Point mutations in a minibinder against a Bacteroidota nucleotidyl transferase domain protein

The target was a polymerase nucleotidyl transferase domain-containing protein from Bacteroidota.

Target sequence: MTQNQNMNNIIISTLKEFHPERIGIFGSYAREENTHESDLDILVRFKDGITLLQLIDLENQLSEKLGVKVDLVTEGALTNKKLRKYIQKDLKIIFG

Starting minibinder sequence: SEEDAAEDARLEAQLPPEALPLFAELRRYFTPADIRTIKRSALASAPAFERLARGTLRRLRKYGYGHTAREIRAIDRIFRQTLAVARREDIGNQ

The predicted pose of the binder on its target:
Amino acid sequence: MTQNQNMNNIIISTLKEFHPERIGIFGSYAREENTHESDLDILVRFKDGITLLQLIDLENQLSEKLGVKVDLVTEGALTNKKLRKYIQKDLKIIFG
Amino acid sequence: SEEDAAEDARLEAQLPPEALPLFAELRRYFTPADIRTIKRSALASAPAFERLARGTLRRLRKYGYGHTAREIRAIDRIFRQTLAVARREDIGNQ
């Protein structure tokens, strides 16, 4: 099991309580340009939605389990067109 | 649900009266479940609430989550007022 496969499995299992339809990685991790200082950027679409504070709790759980700072973003929260374009450019789907 | 209503009543009974209008304002921006979480954090301690508020605002500023800049400034103001209440309660409980 590669480090990326183990990381992806932890992400998928932690998020499954909220029934994700799609999970992707973007940013430096997706480009394989990450350092030990890099955030792990995750984009998710949940079937039934999620509150902001539930999302933050999941983000904290992922950060703890993975040992890196996680930024967890829902597709519904992407109102900034430049950020949306940036994310789509690098997005690597790991589930869905 | 009846369980949610009971928890709402317990949380409201524990809040100082000056906090009640602050949470009424917050309902414009957060779900009932999130409001309960924010109330629990503020009742737990001022540092706990400050951590939640800071993390929430950081993400709102970075990603928006469907809120305008004006709305995020309003949330920031309400969080600061709530923190002030929480700090007074922590001192009073020492």

Nothing was measured in the laboratory, so all structures and outcomes are computed predictions.

The first design carried Asp34Val, in helix 3 of the binder, and ranked worse than the starting sequence. Asp34 had hydrogen bonded to target Thr51 and rested against both Thr51 and Leu53. With valine, the binder could not be placed reliably on the target. A valine side chain cannot form hydrogen bonds, so the loss of this polar contact was a likely cause. The starting sequence remained the working design.

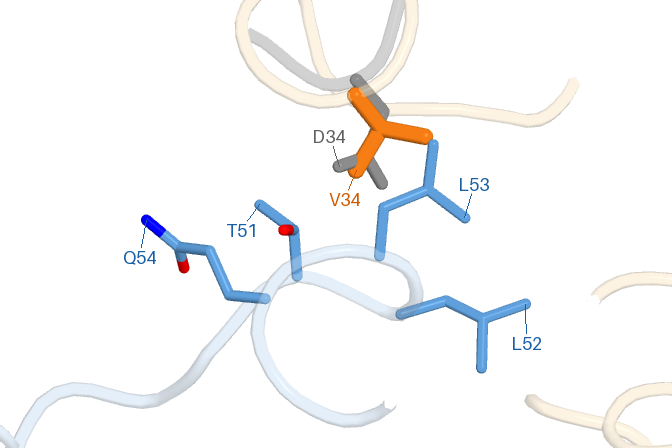
Asp34Val laid onto the earlier design's pose, with the old side chain in gray, the new one in orange and target Thr51, Leu52, Leu53 and Gln54 in blue. Throughout, dashed lines are the polar contacts of just the one model drawn; the text follows the consensus of the predictions, so the two can differ.

Lys62His, in helix 4, was predicted to destabilize the complex. Lys62 had formed a salt bridge with target Asp71, whereas the variant gave no dependable binding geometry. Histidine is shorter than lysine and mostly uncharged at neutral pH, which probably made it a poor partner for the carboxylate. Lysine was kept.

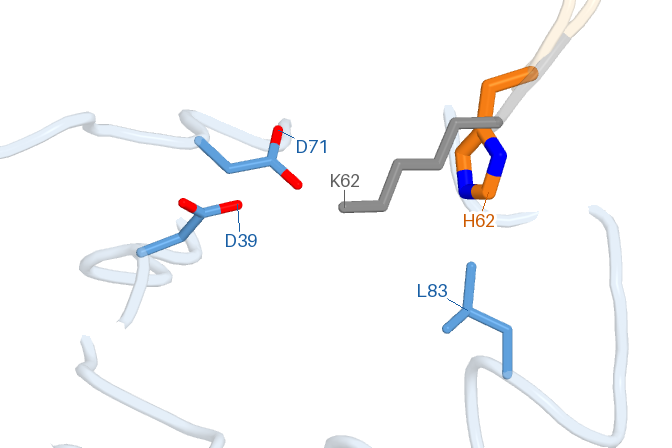
Lys62His, shown with target Asp39, Asp71 and Leu83.

With Asp34Met, predicted binding was weaker, and the mutation was set aside. The position of the binder was again uncertain, so no new contacts could be assigned. Methionine is flexible and might in principle lie against target Leu53, but it apparently could not make up for the hydrogen bond between aspartate and target Thr51.

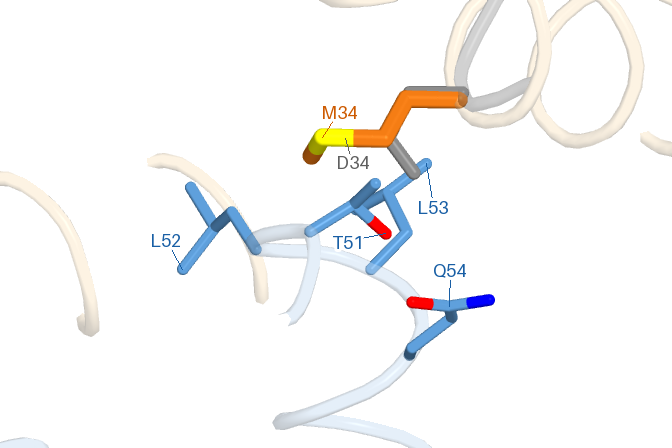
Asp34Met laid onto the earlier design's pose, beside target Thr51, Leu52, Leu53 and Gln54.

Gly55Gln, in helix 4, ranked far better and became the working design. Glycine had only grazed target Ile56. Glutamine packed against that residue and also hydrogen bonded to target Asn60, although binder Thr56 lost its packing against target Leu53. The gain plausibly came from a side chain that offered methylene groups to the isoleucine and an amide to the asparagine. Replacing glycine may also have steadied the helix.

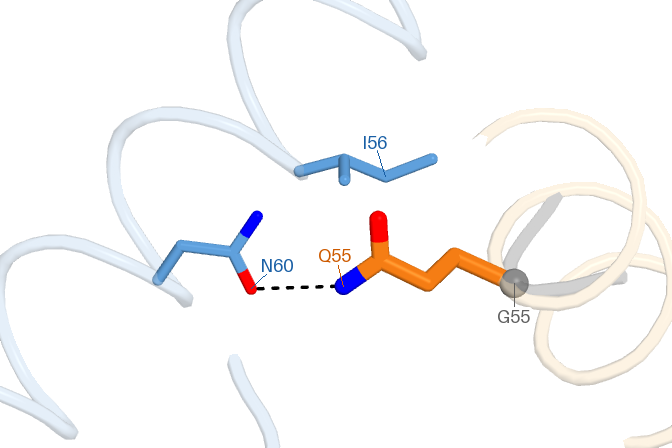
Gly55Gln, shown with target Ile56 and Asn60.

On this new background, the predicted effect of Lys62Asp was negative. The salt bridge to target Asp71 disappeared, and Asp62 made no lasting contact with the target. A short acidic side chain would be expected to avoid another carboxylate. Together with the histidine result, this suggested that the position needed a positive charge with some reach, and Lys62 stayed.

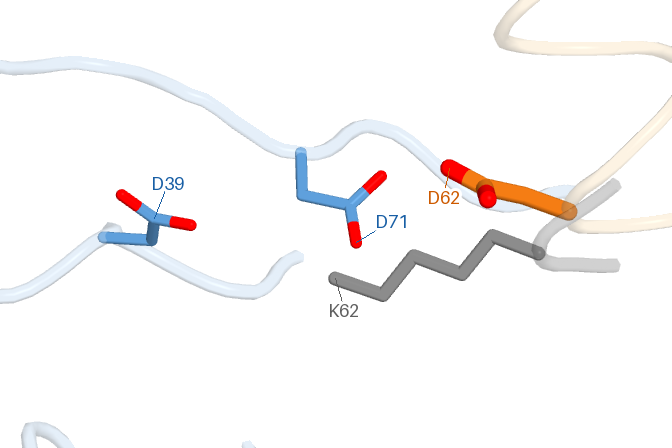
Lys62Asp, with target Asp39 and Asp71.

Phe30Ile, in a binder loop, left the ranking essentially unchanged and was not adopted. In the working design, Phe30 lay against target Leu53, while isoleucine had no consistent partner. Elsewhere, binder Arg58 no longer sat near the similarly charged target Lys69. The aromatic contact may have been dispensable because several other binder residues also covered Leu53.

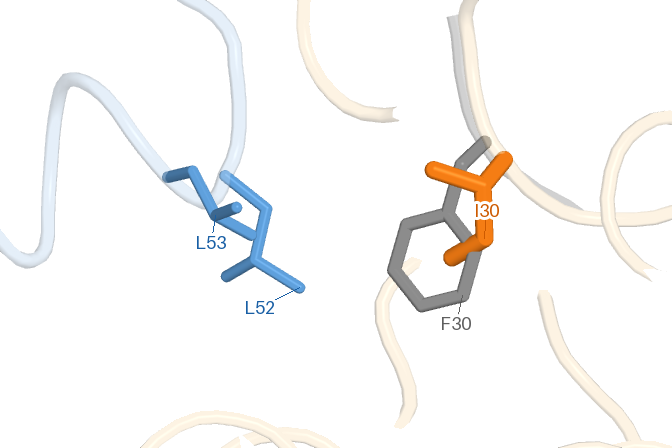
Phe30Ile, shown with target Leu52 and Leu53.

The calculation strongly disfavored Arg59Trp, in helix 4. Besides packing against target Ile56, Arg59 had formed salt bridges with target Glu59 and Asp71 and a hydrogen bond to the backbone of target Leu72. Tryptophan lay against target Leu52, Ile56 and Glu59 but made none of those polar interactions, and binder Asp34 lost a hydrogen bond to the backbone of target Leu52. Added nonpolar surface seemed a poor exchange for a cation between two acidic residues, and the mutation was discarded.

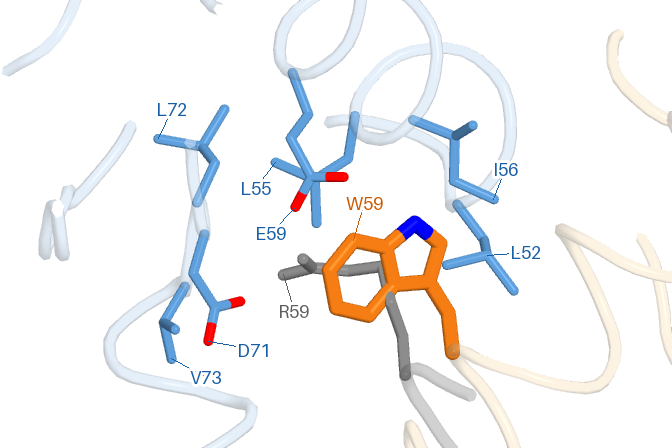
Arg59Trp among target Leu52, Ile56, Glu59, Asp71 and Leu72.

Asp34Tyr ranked far worse than the working design and was dropped. In this background, Asp34 hydrogen bonded to target Thr51 and also to the backbone of target Leu52 and Leu53, at the start of a helix. The tyrosine variant had no well-defined placement. A small carboxylate suits the exposed backbone amides at the beginning of a helix, where a bulky ring probably could neither fit nor supply the same bonds.

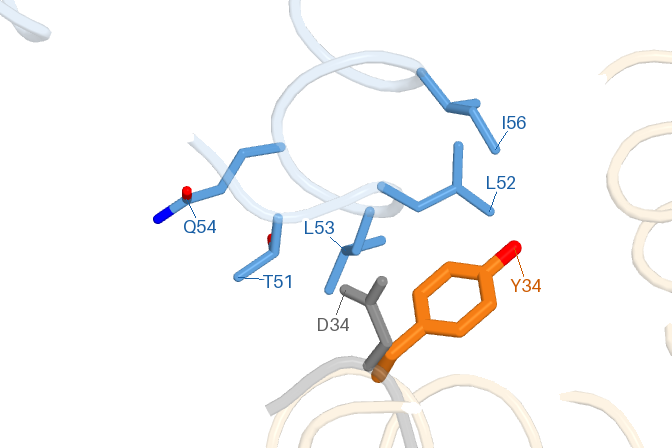
Asp34Tyr, with target Thr51, Leu52, Leu53, Gln54 and Ile56.

The predicted effect of Leu52Val, in binder helix 4, was neutral. The leucine had packed against target Leu53, which the shorter valine scarcely reached. Like the contact made by binder Phe30, this one appeared to contribute little on its own. The working design kept its leucine.

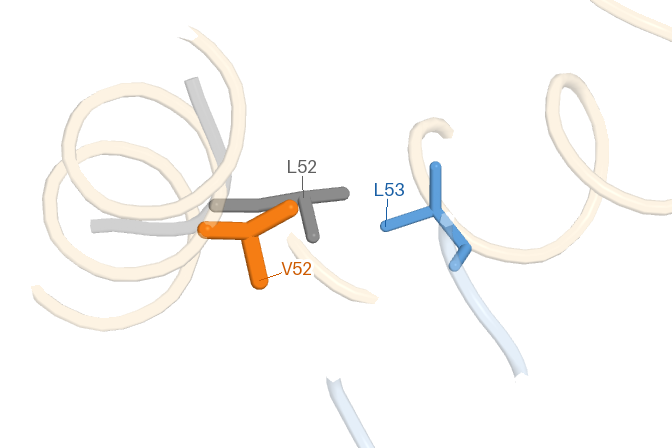
Binder mutation Leu52Val, shown with target Leu53.

Ile38Leu, in helix 3, was predicted to stabilize the complex and joined Gly55Gln in the working design. Both side chains packed against target Leu53, so the contacts did not explain the gain. Leucine branches farther from the backbone and generally suits helices better than isoleucine, and either property might have helped.

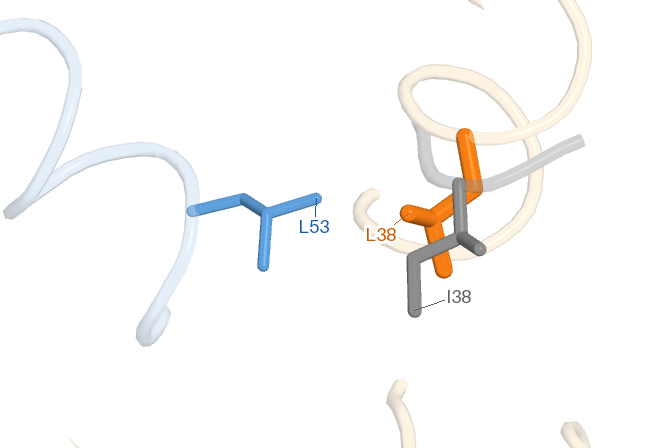
Ile38Leu beside target Leu53.

Arg58Glu, in helix 4, ranked about level with the updated working design. Arg58 had been close to target Lys69, a potentially repulsive pairing. Glutamate removed that pairing but formed no persistent contact with Lys69 or any other target residue. Charge at this position therefore seemed to matter little, and arginine was retained.

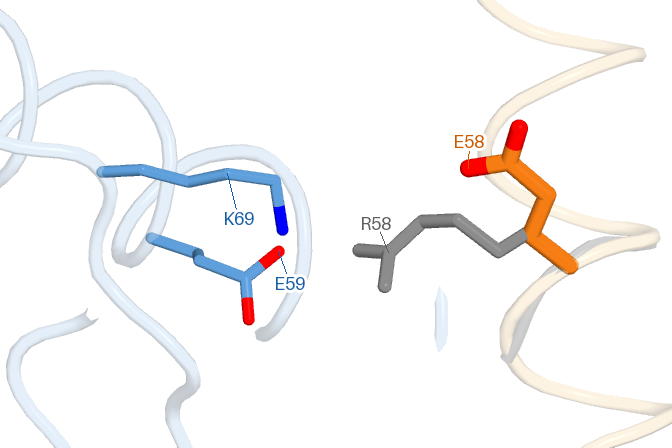
Arg58Glu, shown with target Glu59 and Lys69.

Predicted binding was much weaker with Gln55Asn. Asparagine maintained neither the packing against target Ile56 nor the hydrogen bond to target Asn60. It carries the same amide as glutamine on a chain shorter by one methylene, so reach was probably important, although its lower helix propensity may have contributed as well. Gln55 stayed in place.

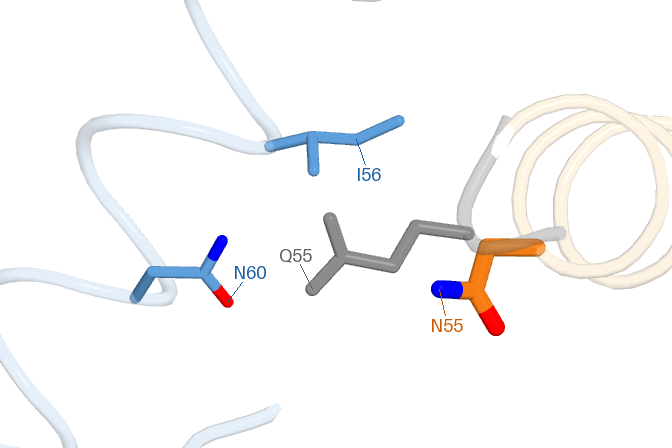
Gln55Asn, with target Ile56 and Asn60.

Asp34Leu had a large negative predicted effect and was not carried forward. No reliable arrangement of the complex emerged. Leucine resembles aspartate in its branching but cannot accept hydrogen bonds from target Thr51 or the adjacent backbone, which suggested that polarity, and not shape alone, was required here.

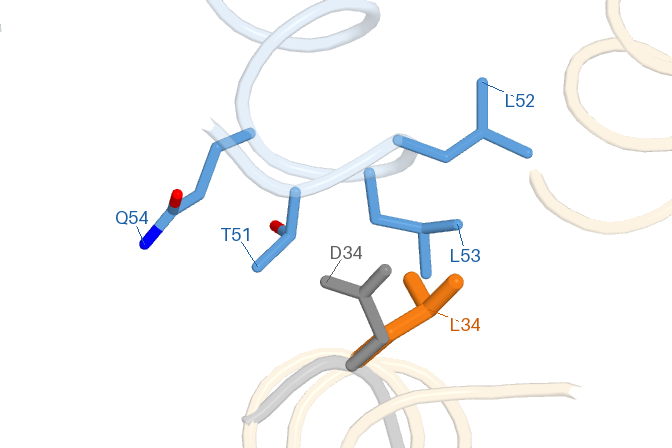
Asp34Leu laid onto the earlier design's pose, next to target Thr51, Leu52, Leu53 and Gln54.

Arg59Lys was strongly favored by the calculation and entered the working design. Lysine preserved the contacts of arginine: packing against target Leu52 and Ile56, salt bridges with target Glu59 and Asp71, and the hydrogen bond to the backbone of target Leu72. The difference appeared at binder Tyr63, one helical turn away, which gained packing against target Asp71 and Leu78. The slimmer cation may have satisfied the same polar partners while letting the tyrosine settle closer.

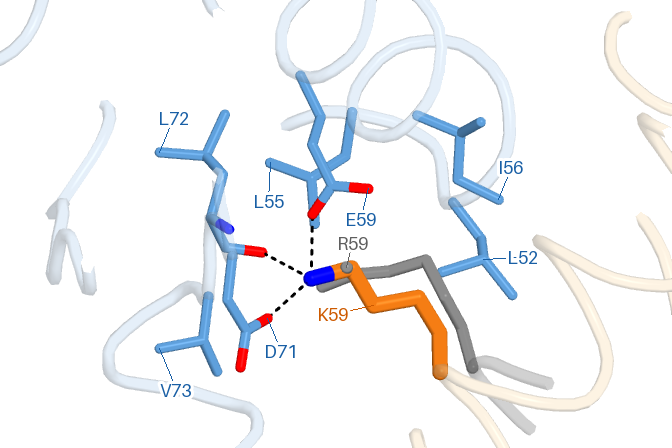
Arg59Lys among target Leu52, Ile56, Glu59, Asp71 and Leu72.

Thr56Leu, in helix 4, was predicted to destabilize the complex substantially. Threonine had made only glancing contact with target Leu52, Leu53 and Ile56, and leucine packed against all of them. However, binder Phe30 lost its contact with target Leu53, and binder Asp34 lost its hydrogen bond to the backbone of that residue. The larger side chain may have acted as a wedge, gaining local contact at the expense of the surrounding fit. Threonine was kept.

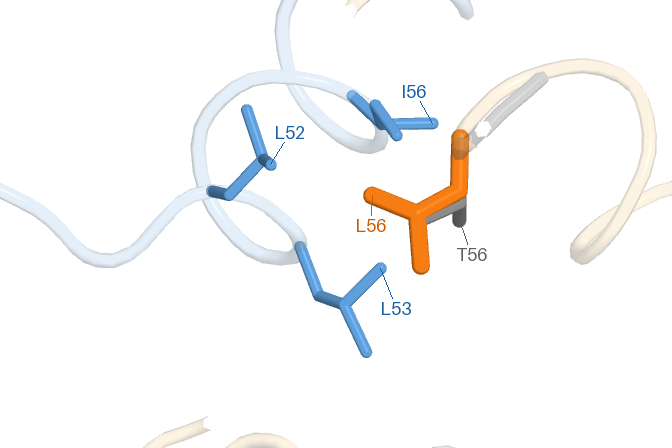
Thr56Leu, shown with target Leu52, Leu53 and Ile56.

Asp34Val, now introduced into the Ile38Leu/Gly55Gln/Arg59Lys background, ranked far worse and was rejected. This time its contacts could be examined. Valine still rested against target Thr51 and Leu53, but the hydrogen bonds to Thr51 and to the backbone of target Leu52 and Leu53 were gone, as was the packing of binder Phe30 against target Leu53. This supported the inference that the value of Asp34 lay in its hydrogen bonds, and that gains elsewhere had not made them dispensable.

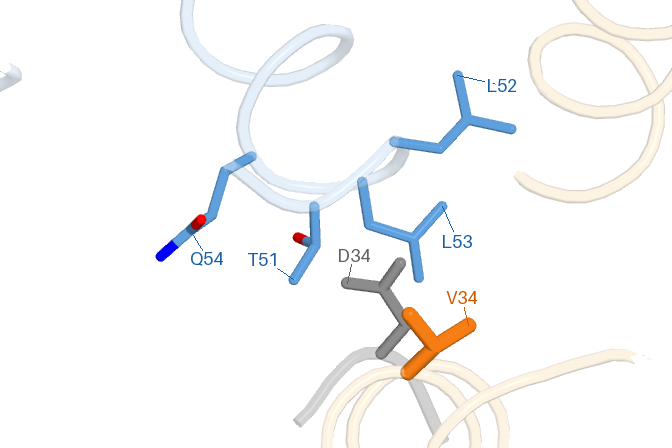
Asp34Val, with target Thr51, Leu52, Leu53 and Gln54.

The best design overall was Ile38Leu/Gly55Gln/Arg59Lys. It ranked far better than the starting sequence, and its interface was predicted with confidence.

Final sequence: SEEDAAEDARLEAQLPPEALPLFAELRRYFTPADIRTLKRSALASAPAFERLARQTLRKLRKYGYGHTAREIRAIDRIFRQTLAVARREDIGNQ

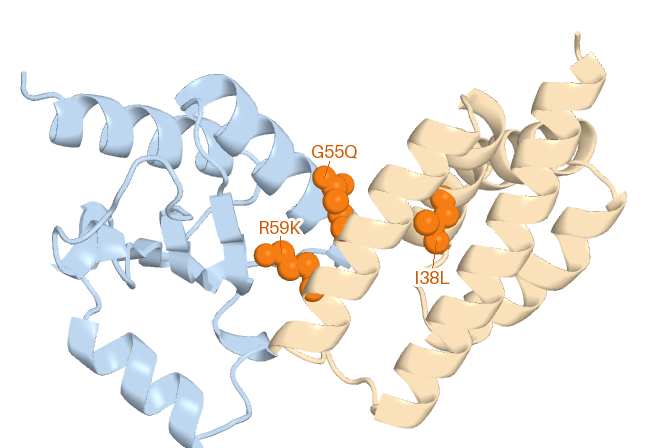
The whole final complex, with the target in pale blue, the binder in pale orange and the side chains changed by Ile38Leu/Gly55Gln/Arg59Lys as orange spheres.

Taken together, the predictions favored a binder that covered the hydrophobic target residues Leu52, Leu53 and Ile56 and placed polar side chains of suitable length around them. Aspartate at binder position 34 engaged target Thr51 and the start of the following helix, and it outranked every replacement tried. Glutamine at position 55 reached target Ile56 and Asn60, unlike glycine or asparagine. The acidic target residues Glu59 and Asp71 were best met by lysine at position 59, with Lys62 also pairing with Asp71. Leucine was preferred to isoleucine at position 38, against target Leu53. Binder Thr31, Thr37, Leu60, Tyr63 and Tyr65 also lined the modelled interface, with the tyrosines hydrogen bonding to target Asp71 and Thr74, respectively, but these positions were not varied.

The predictions disfavored hydrophobic or aromatic residues at binder position 34, a shorter side chain at 55, loss of the positive charge at 59 or 62, and the added bulk of leucine at 56. They were largely indifferent to the mutations tried at 30, 52 and 58. Extra hydrophobic contact was not favored where it came at the cost of the hydrogen bonds and salt bridges around it.